# Shaping a minibinder against a winged helix-turn-helix regulator

The surface this binder covers belongs to a bacterial winged helix-turn-helix transcriptional regulator. It spans a helix bearing both positive and negative charges, the neighbouring strands and their arginine-bearing loops, with a few hydrophobic side chains in between.

Target sequence: MKKNPKKITAPEPHAFTYLTNHSHVLVALDTDPELRVRDLASFVGITERAVQRILSDLEEAGAIKIERVGRRNRYRIQRGGRLRHSLEEHCTIGGLLSWVHSGARSRGGD

Starting binder, 92 residues: QLNAESVDDIGDDFYAAILIEFDSDEEEVAYVYKYGNLVLKALEKSKGDKELFEFAYERFRSFLSRAIKYAGKETRKVLKEYLKKVEEIYNQ

All structures here are modelled, and every effect on binding is a judgement computed from the predicted interface, not a measurement. Each step makes replacements in the reference, the best binder so far. Target residues are always identified as such; all others are the binder's.

## Helix 1 and the loop beyond it

Problem 1. What does D9W+Y15V+L19T+R66Q do across helices 1 and 3?

Solution. It brings a large predicted loss. In the reference, D9 pairs with target R53, Y15 hydrogen-bonds to target E59, L19 rests against target Q52 and L55, and R66 forms salt bridges with target E59 and E60. The variant cannot be placed reliably. Removing charges while shrinking side chains plausibly undermines the interface, but no single replacement can be blamed.

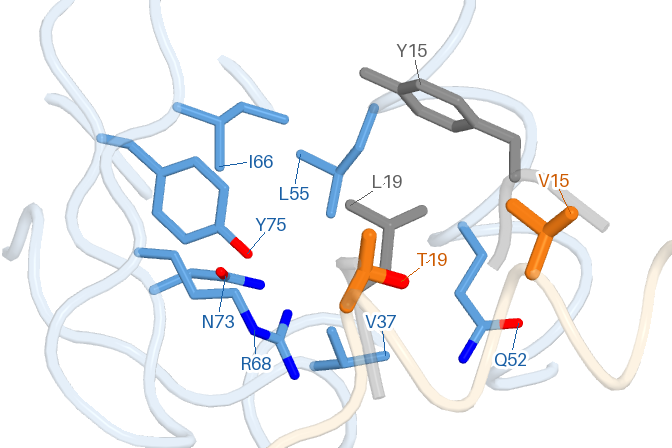
L19T and Y15V near target Q52, L55 and I66, with old side chains gray, new ones orange and target residues blue. Throughout, dashed lines are the polar contacts of just the one model drawn; the text goes by what most predictions agree on, which may be fewer bonds.

Problem 2. How does I18L, in helix 1, fare?

Solution. It is far inferior by the score. I18 hydrogen-bonds to target N73 through the backbone, whereas the leucine variant has no dependable pose. That bond does not explain the result, though side-chain branching may matter.

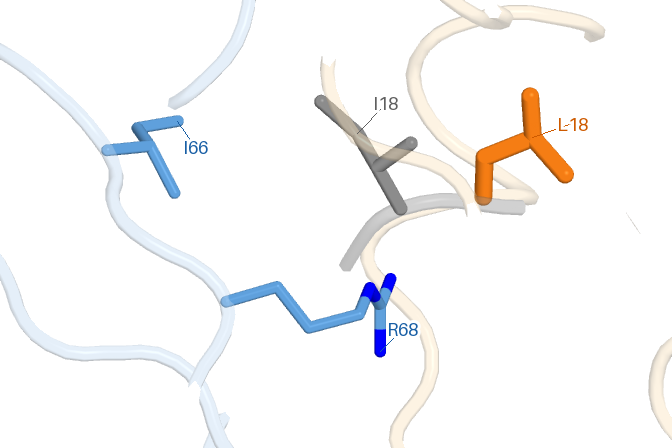
I18L beside target I66 and R68.

Problem 3. What follows from L19F+E21D+S24D+D25E, running from helix 1 into helix 2?

Solution. The set is predicted to be severely damaging. Beforehand, L19 meets target Q52 and L55, E21 lies against target R36 and R72, and D25 pairs with target R71, which S24 only grazes. Afterwards the binding position is uncertain. Altered bulk, reach or charge could each be responsible.

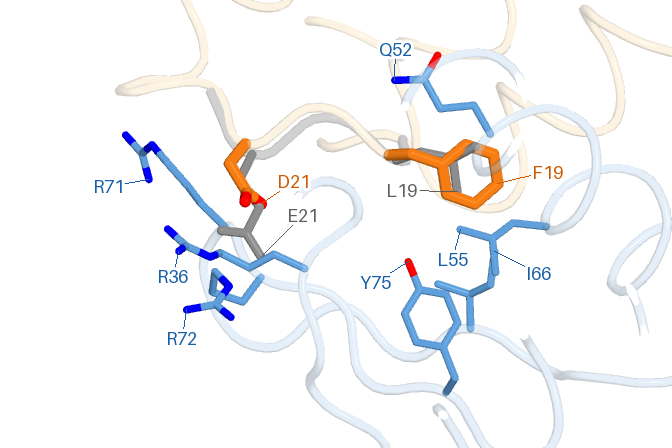
L19F and E21D among target R36, Q52, L55 and R72.

Problem 4. What happens when Y15F removes a hydroxyl from helix 1?

Solution. This is a predicted gain, and F15 enters the reference. Tyrosine touches target S56 and hydrogen-bonds to target E59; phenylalanine packs against both and reaches target I66. A nonpolar ring seems to suit this partly hydrophobic patch, even though D9's backbone bond to target R49 and R66's packing against target E59 disappear.

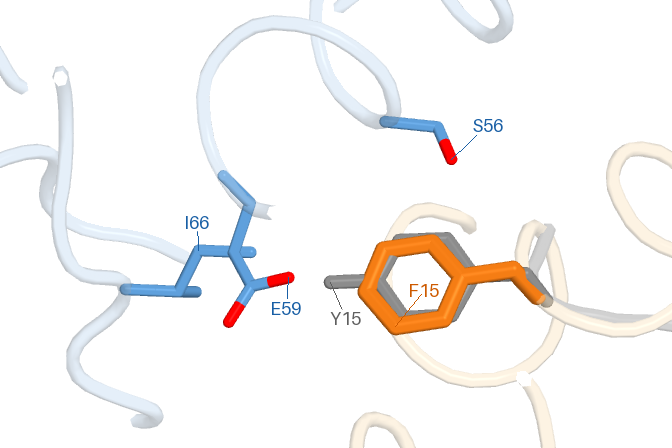
Y15F with target S56, E59 and I66.

Problem 5. How does D12L, a turn earlier in the helix, compare?

Solution. It is superior by the score and is carried forward. Aspartate forms a salt bridge with target R53 and a hydrogen bond with target S56. Leucine instead nestles against target R49, Q52 and R53, while F15 slips off target E59. Arginine and glutamine have hydrocarbon stems, and covering them may be worth more than the polar bonds surrendered.

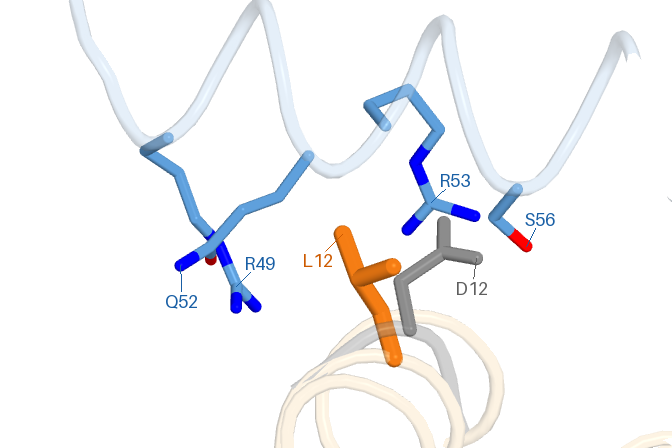
D12L with target R49, Q52, R53 and S56.

## Along the target's helix and strands

Problem 6. Where does L19F+D23S+S62M+F63Y, spanning helix 1, its following loop and helix 3, leave the design?

Solution. It ends up far inferior by the score, with no trustworthy placement. The reference has L19 against target Q52 and L55 and a backbone bond from D23 to target R71; S62 and F63 merely skim the target helix. L19F recurs from step 3, making it a suspect without isolating it.

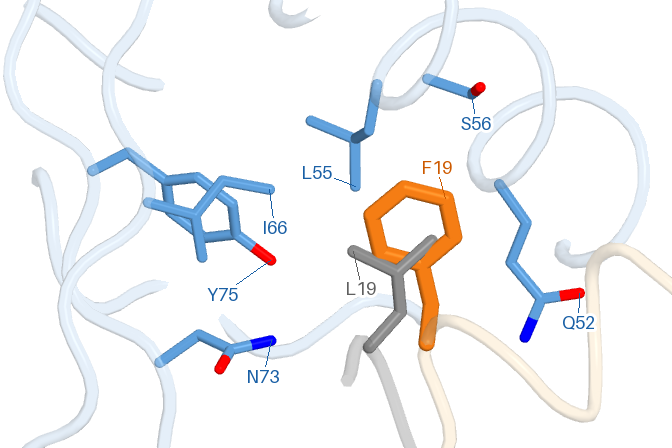
L19F near target Q52, L55, I66 and Y75.

Problem 7. What is the effect of D8Q+E28Y, in helices 1 and 2?

Solution. The pair is predicted to be damaging. D8's salt bridge to target R53 vanishes, and E28's to target R68 becomes a hydrogen bond from tyrosine. F15 regains target E59, but D23 loses its backbone bond to target R71. These arginines probably prefer acidic partners.

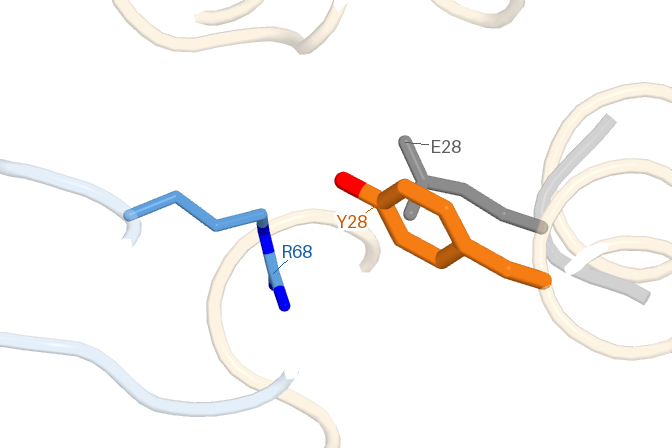
E28Y beside target R68.

Problem 8. What does S24D do alone, in the loop before helix 2?

Solution. A large predicted loss results. Both side chains only brush target R71, but neighbouring D23 loses its backbone bond to that arginine. Another charge between D23 and D25 might distort the loop, although the contacts hardly account for so large an effect.

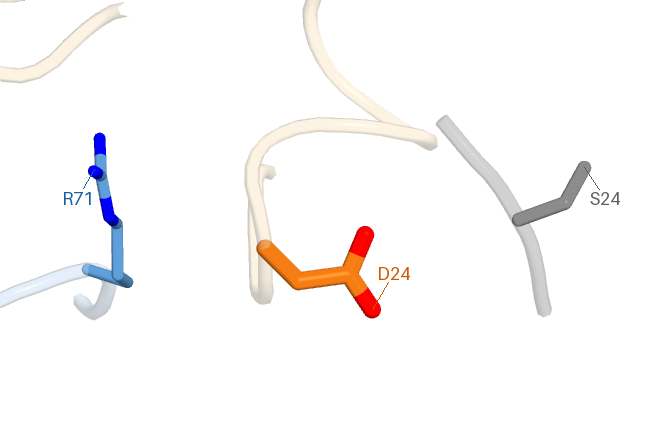
S24D near target R71, with the old binder laid onto the new pose.

Problem 9. How does helix 1 respond to L12F+I18Q?

Solution. The variant is inferior by the score. F12 keeps leucine's partners and adds target S56, while Q18 retains the backbone bond to target N73. The contacts leave the loss unexplained; touching more of the target is not necessarily better.

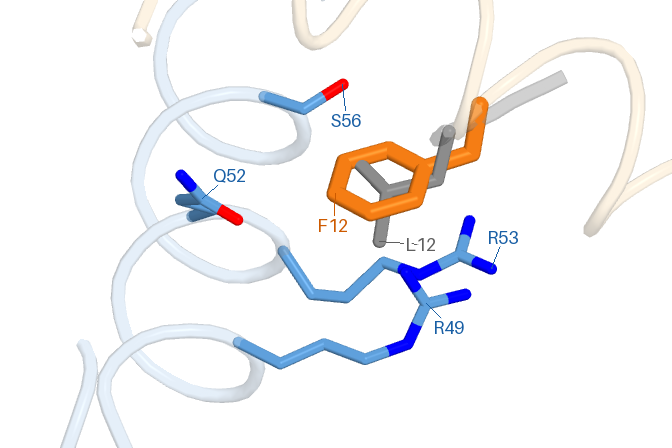
L12F among target R49, Q52, R53 and S56.

Problem 10. What comes of D8E+F15L+E21D+D25E, from helix 1 through to helix 2?

Solution. The predicted loss is large, and no pose is convincing. In the reference, D8 and D25 pair with target R53 and R71, F15 touches target S56, and E21 meets target R36 and R72. Every charge is preserved, so side-chain length and shape appear to matter too.

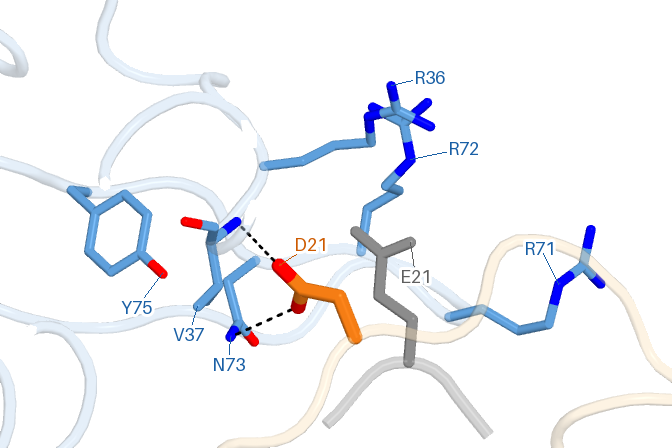
E21D near target R36, R71 and R72.

## The rim of the interface

Problem 11. How does A4R+A16S, in helix 1, change the prediction?

Solution. It is predicted to be advantageous, and both replacements join the reference. Position 4 makes no lasting contact either way, and position 16 stays at the fringe of target Q52. Elsewhere, D9 gains a salt bridge to target R49 and E21 settles against target R71, suggesting an indirect benefit.

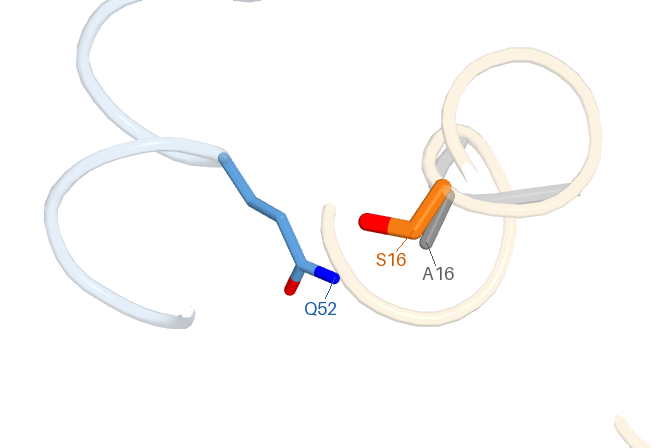
A16S beside target Q52.

Problem 12. What about E26D+Y90K, in helices 2 and 4?

Solution. These are predicted to be tolerated, with essentially no change, so the reference stands. Neither position engages the target consistently before or after, which fits the result.

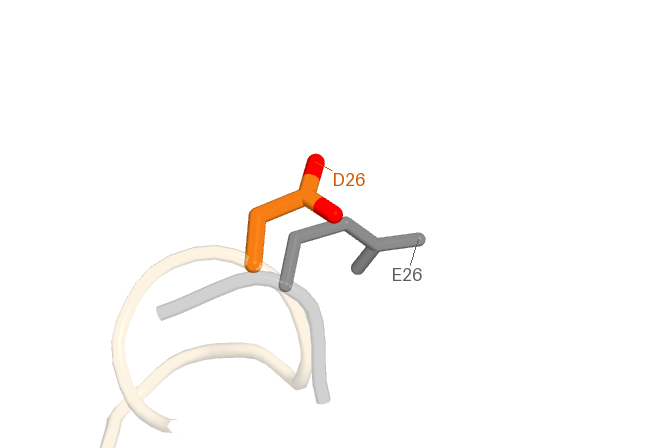
E26D, with no target residue close enough to draw.

Problem 13. What does F14V+D23E+V29I+G72P do, across helices 1 and 2 and two loops?

Solution. It yields a predicted gain and becomes the reference. Positions 14 and 29 remain without steady contact, and position 23 still only grazes target R71. Unlike glycine, P72 leans against target R68, and I18 now meets target I66. Proline may also stiffen its loop, but the credit belongs to the whole set.

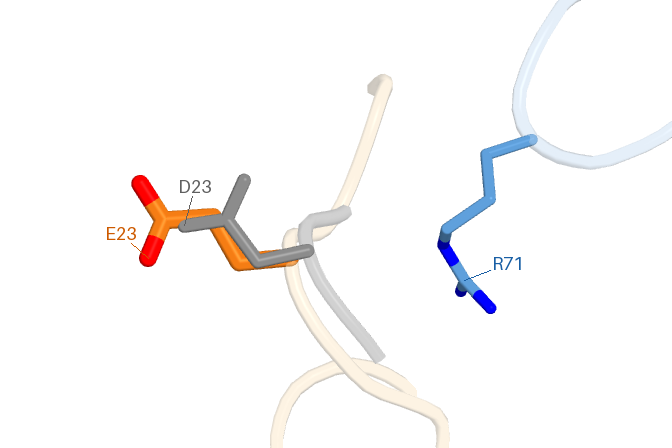
D23E near target R71.

## Helices 1 and 3 against the target helix

Problem 14. How does L12D+S16A+E23D+S62N fare, restoring three original residues and altering helix 3?

Solution. It is inferior by the score. D12 recovers its polar bonds to target R53 and S56 but gives up leucine's packing against target R49 and Q52, and D8 loses its bridge to target R53. Positions 16 and 23 stay marginal. N62 gains a hydrogen bond to target E60 and F15 reaches target I66, apparently without compensating. This agrees with step 5, though position 12 is not isolated here.

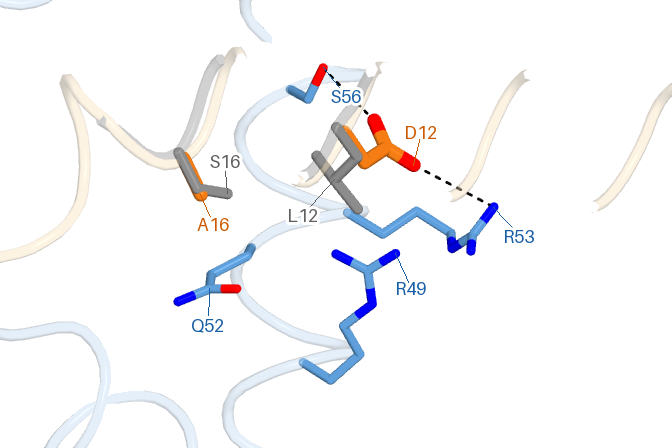
L12D and S16A with target R49, Q52, R53 and S56.

Problem 15. What happens when R59E reverses a charge on helix 3?

Solution. The reversal is predicted to be tolerated, scoring about level, and is not adopted. Binder R59 pairs with target E60 but sits near the like charge of target R53. Glutamate makes no stable contact, and R66 loses its bridge to target E60. Lost attraction and relieved repulsion may cancel.

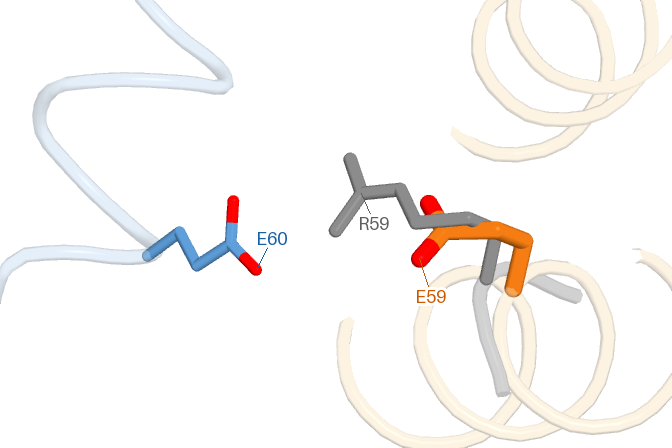
R59E beside target E60.

Problem 16. What results from L12Y+F15L+I20N+F22E, in helix 1 and the following loop?

Solution. The set is predicted to be strongly damaging. Y12 leaves target R49, touching target S56 and bonding to the backbone of target Q52, while L15 loses most of the ring's packing. Previously marginal positions engage: N20 makes a backbone bond to target R71, and E22 pairs with target R36 and R38. The backbone bond to target N73 passes from I18 to L19, suggesting a slipped alignment that the new bonds cannot offset.

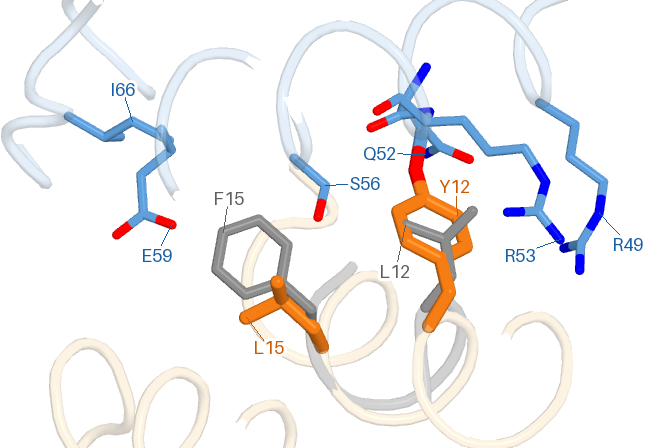
L12Y and F15L among target R49, Q52, S56 and E59.

## The whole interface

The best design is the reference from step 13, carrying A4R+D12L+F14V+Y15F+A16S+D23E+V29I+G72P. It is far superior to the start by the score, and its interface is predicted with confidence.

Final sequence: QLNRESVDDIGLDVFSAILIEFESDEEEIAYVYKYGNLVLKALEKSKGDKELFEFAYERFRSFLSRAIKYAPKETRKVLKEYLKKVEEIYNQ

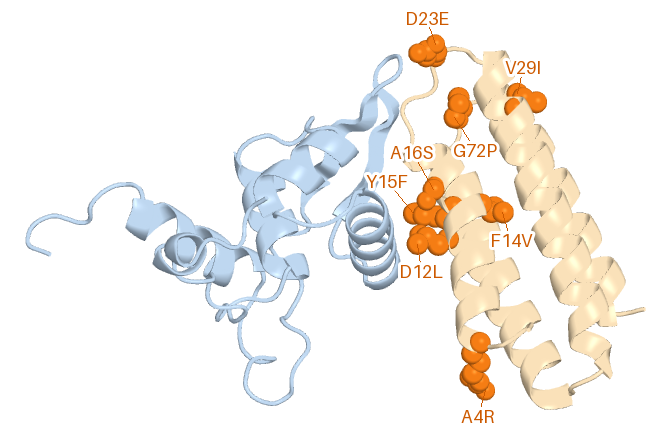
The final complex, with the target pale blue, the binder pale orange and side chains that differ from the start as orange spheres.

The predictions favor a nonpolar face on helix 1: leucine at 12 against target R49, Q52 and R53, and phenylalanine at 15 against target S56 and E59, each supported by a single replacement. They also favor isoleucine over leucine at 18, beside target I66 and N73. L19 covers target Q52 and L55, though the case for keeping it rests on combined replacements.

Around that face, the favored design matches charges. D8, D9 and D13 meet target R49 and R53, while D25 and E28 meet target R71 and R68. R66, K69 and Y70 engage the acidic patch at target E59 and E60, and P72 rests against target R68. Positions 26, 59 and 90 appear more permissive.

The predictions argue against aspartate at 12 or 24 and, less certainly because the replacements come in groups, against aromatic rings at 12 or 19, smaller side chains at 15, and neutralizing or resizing the acids that face the target's arginines.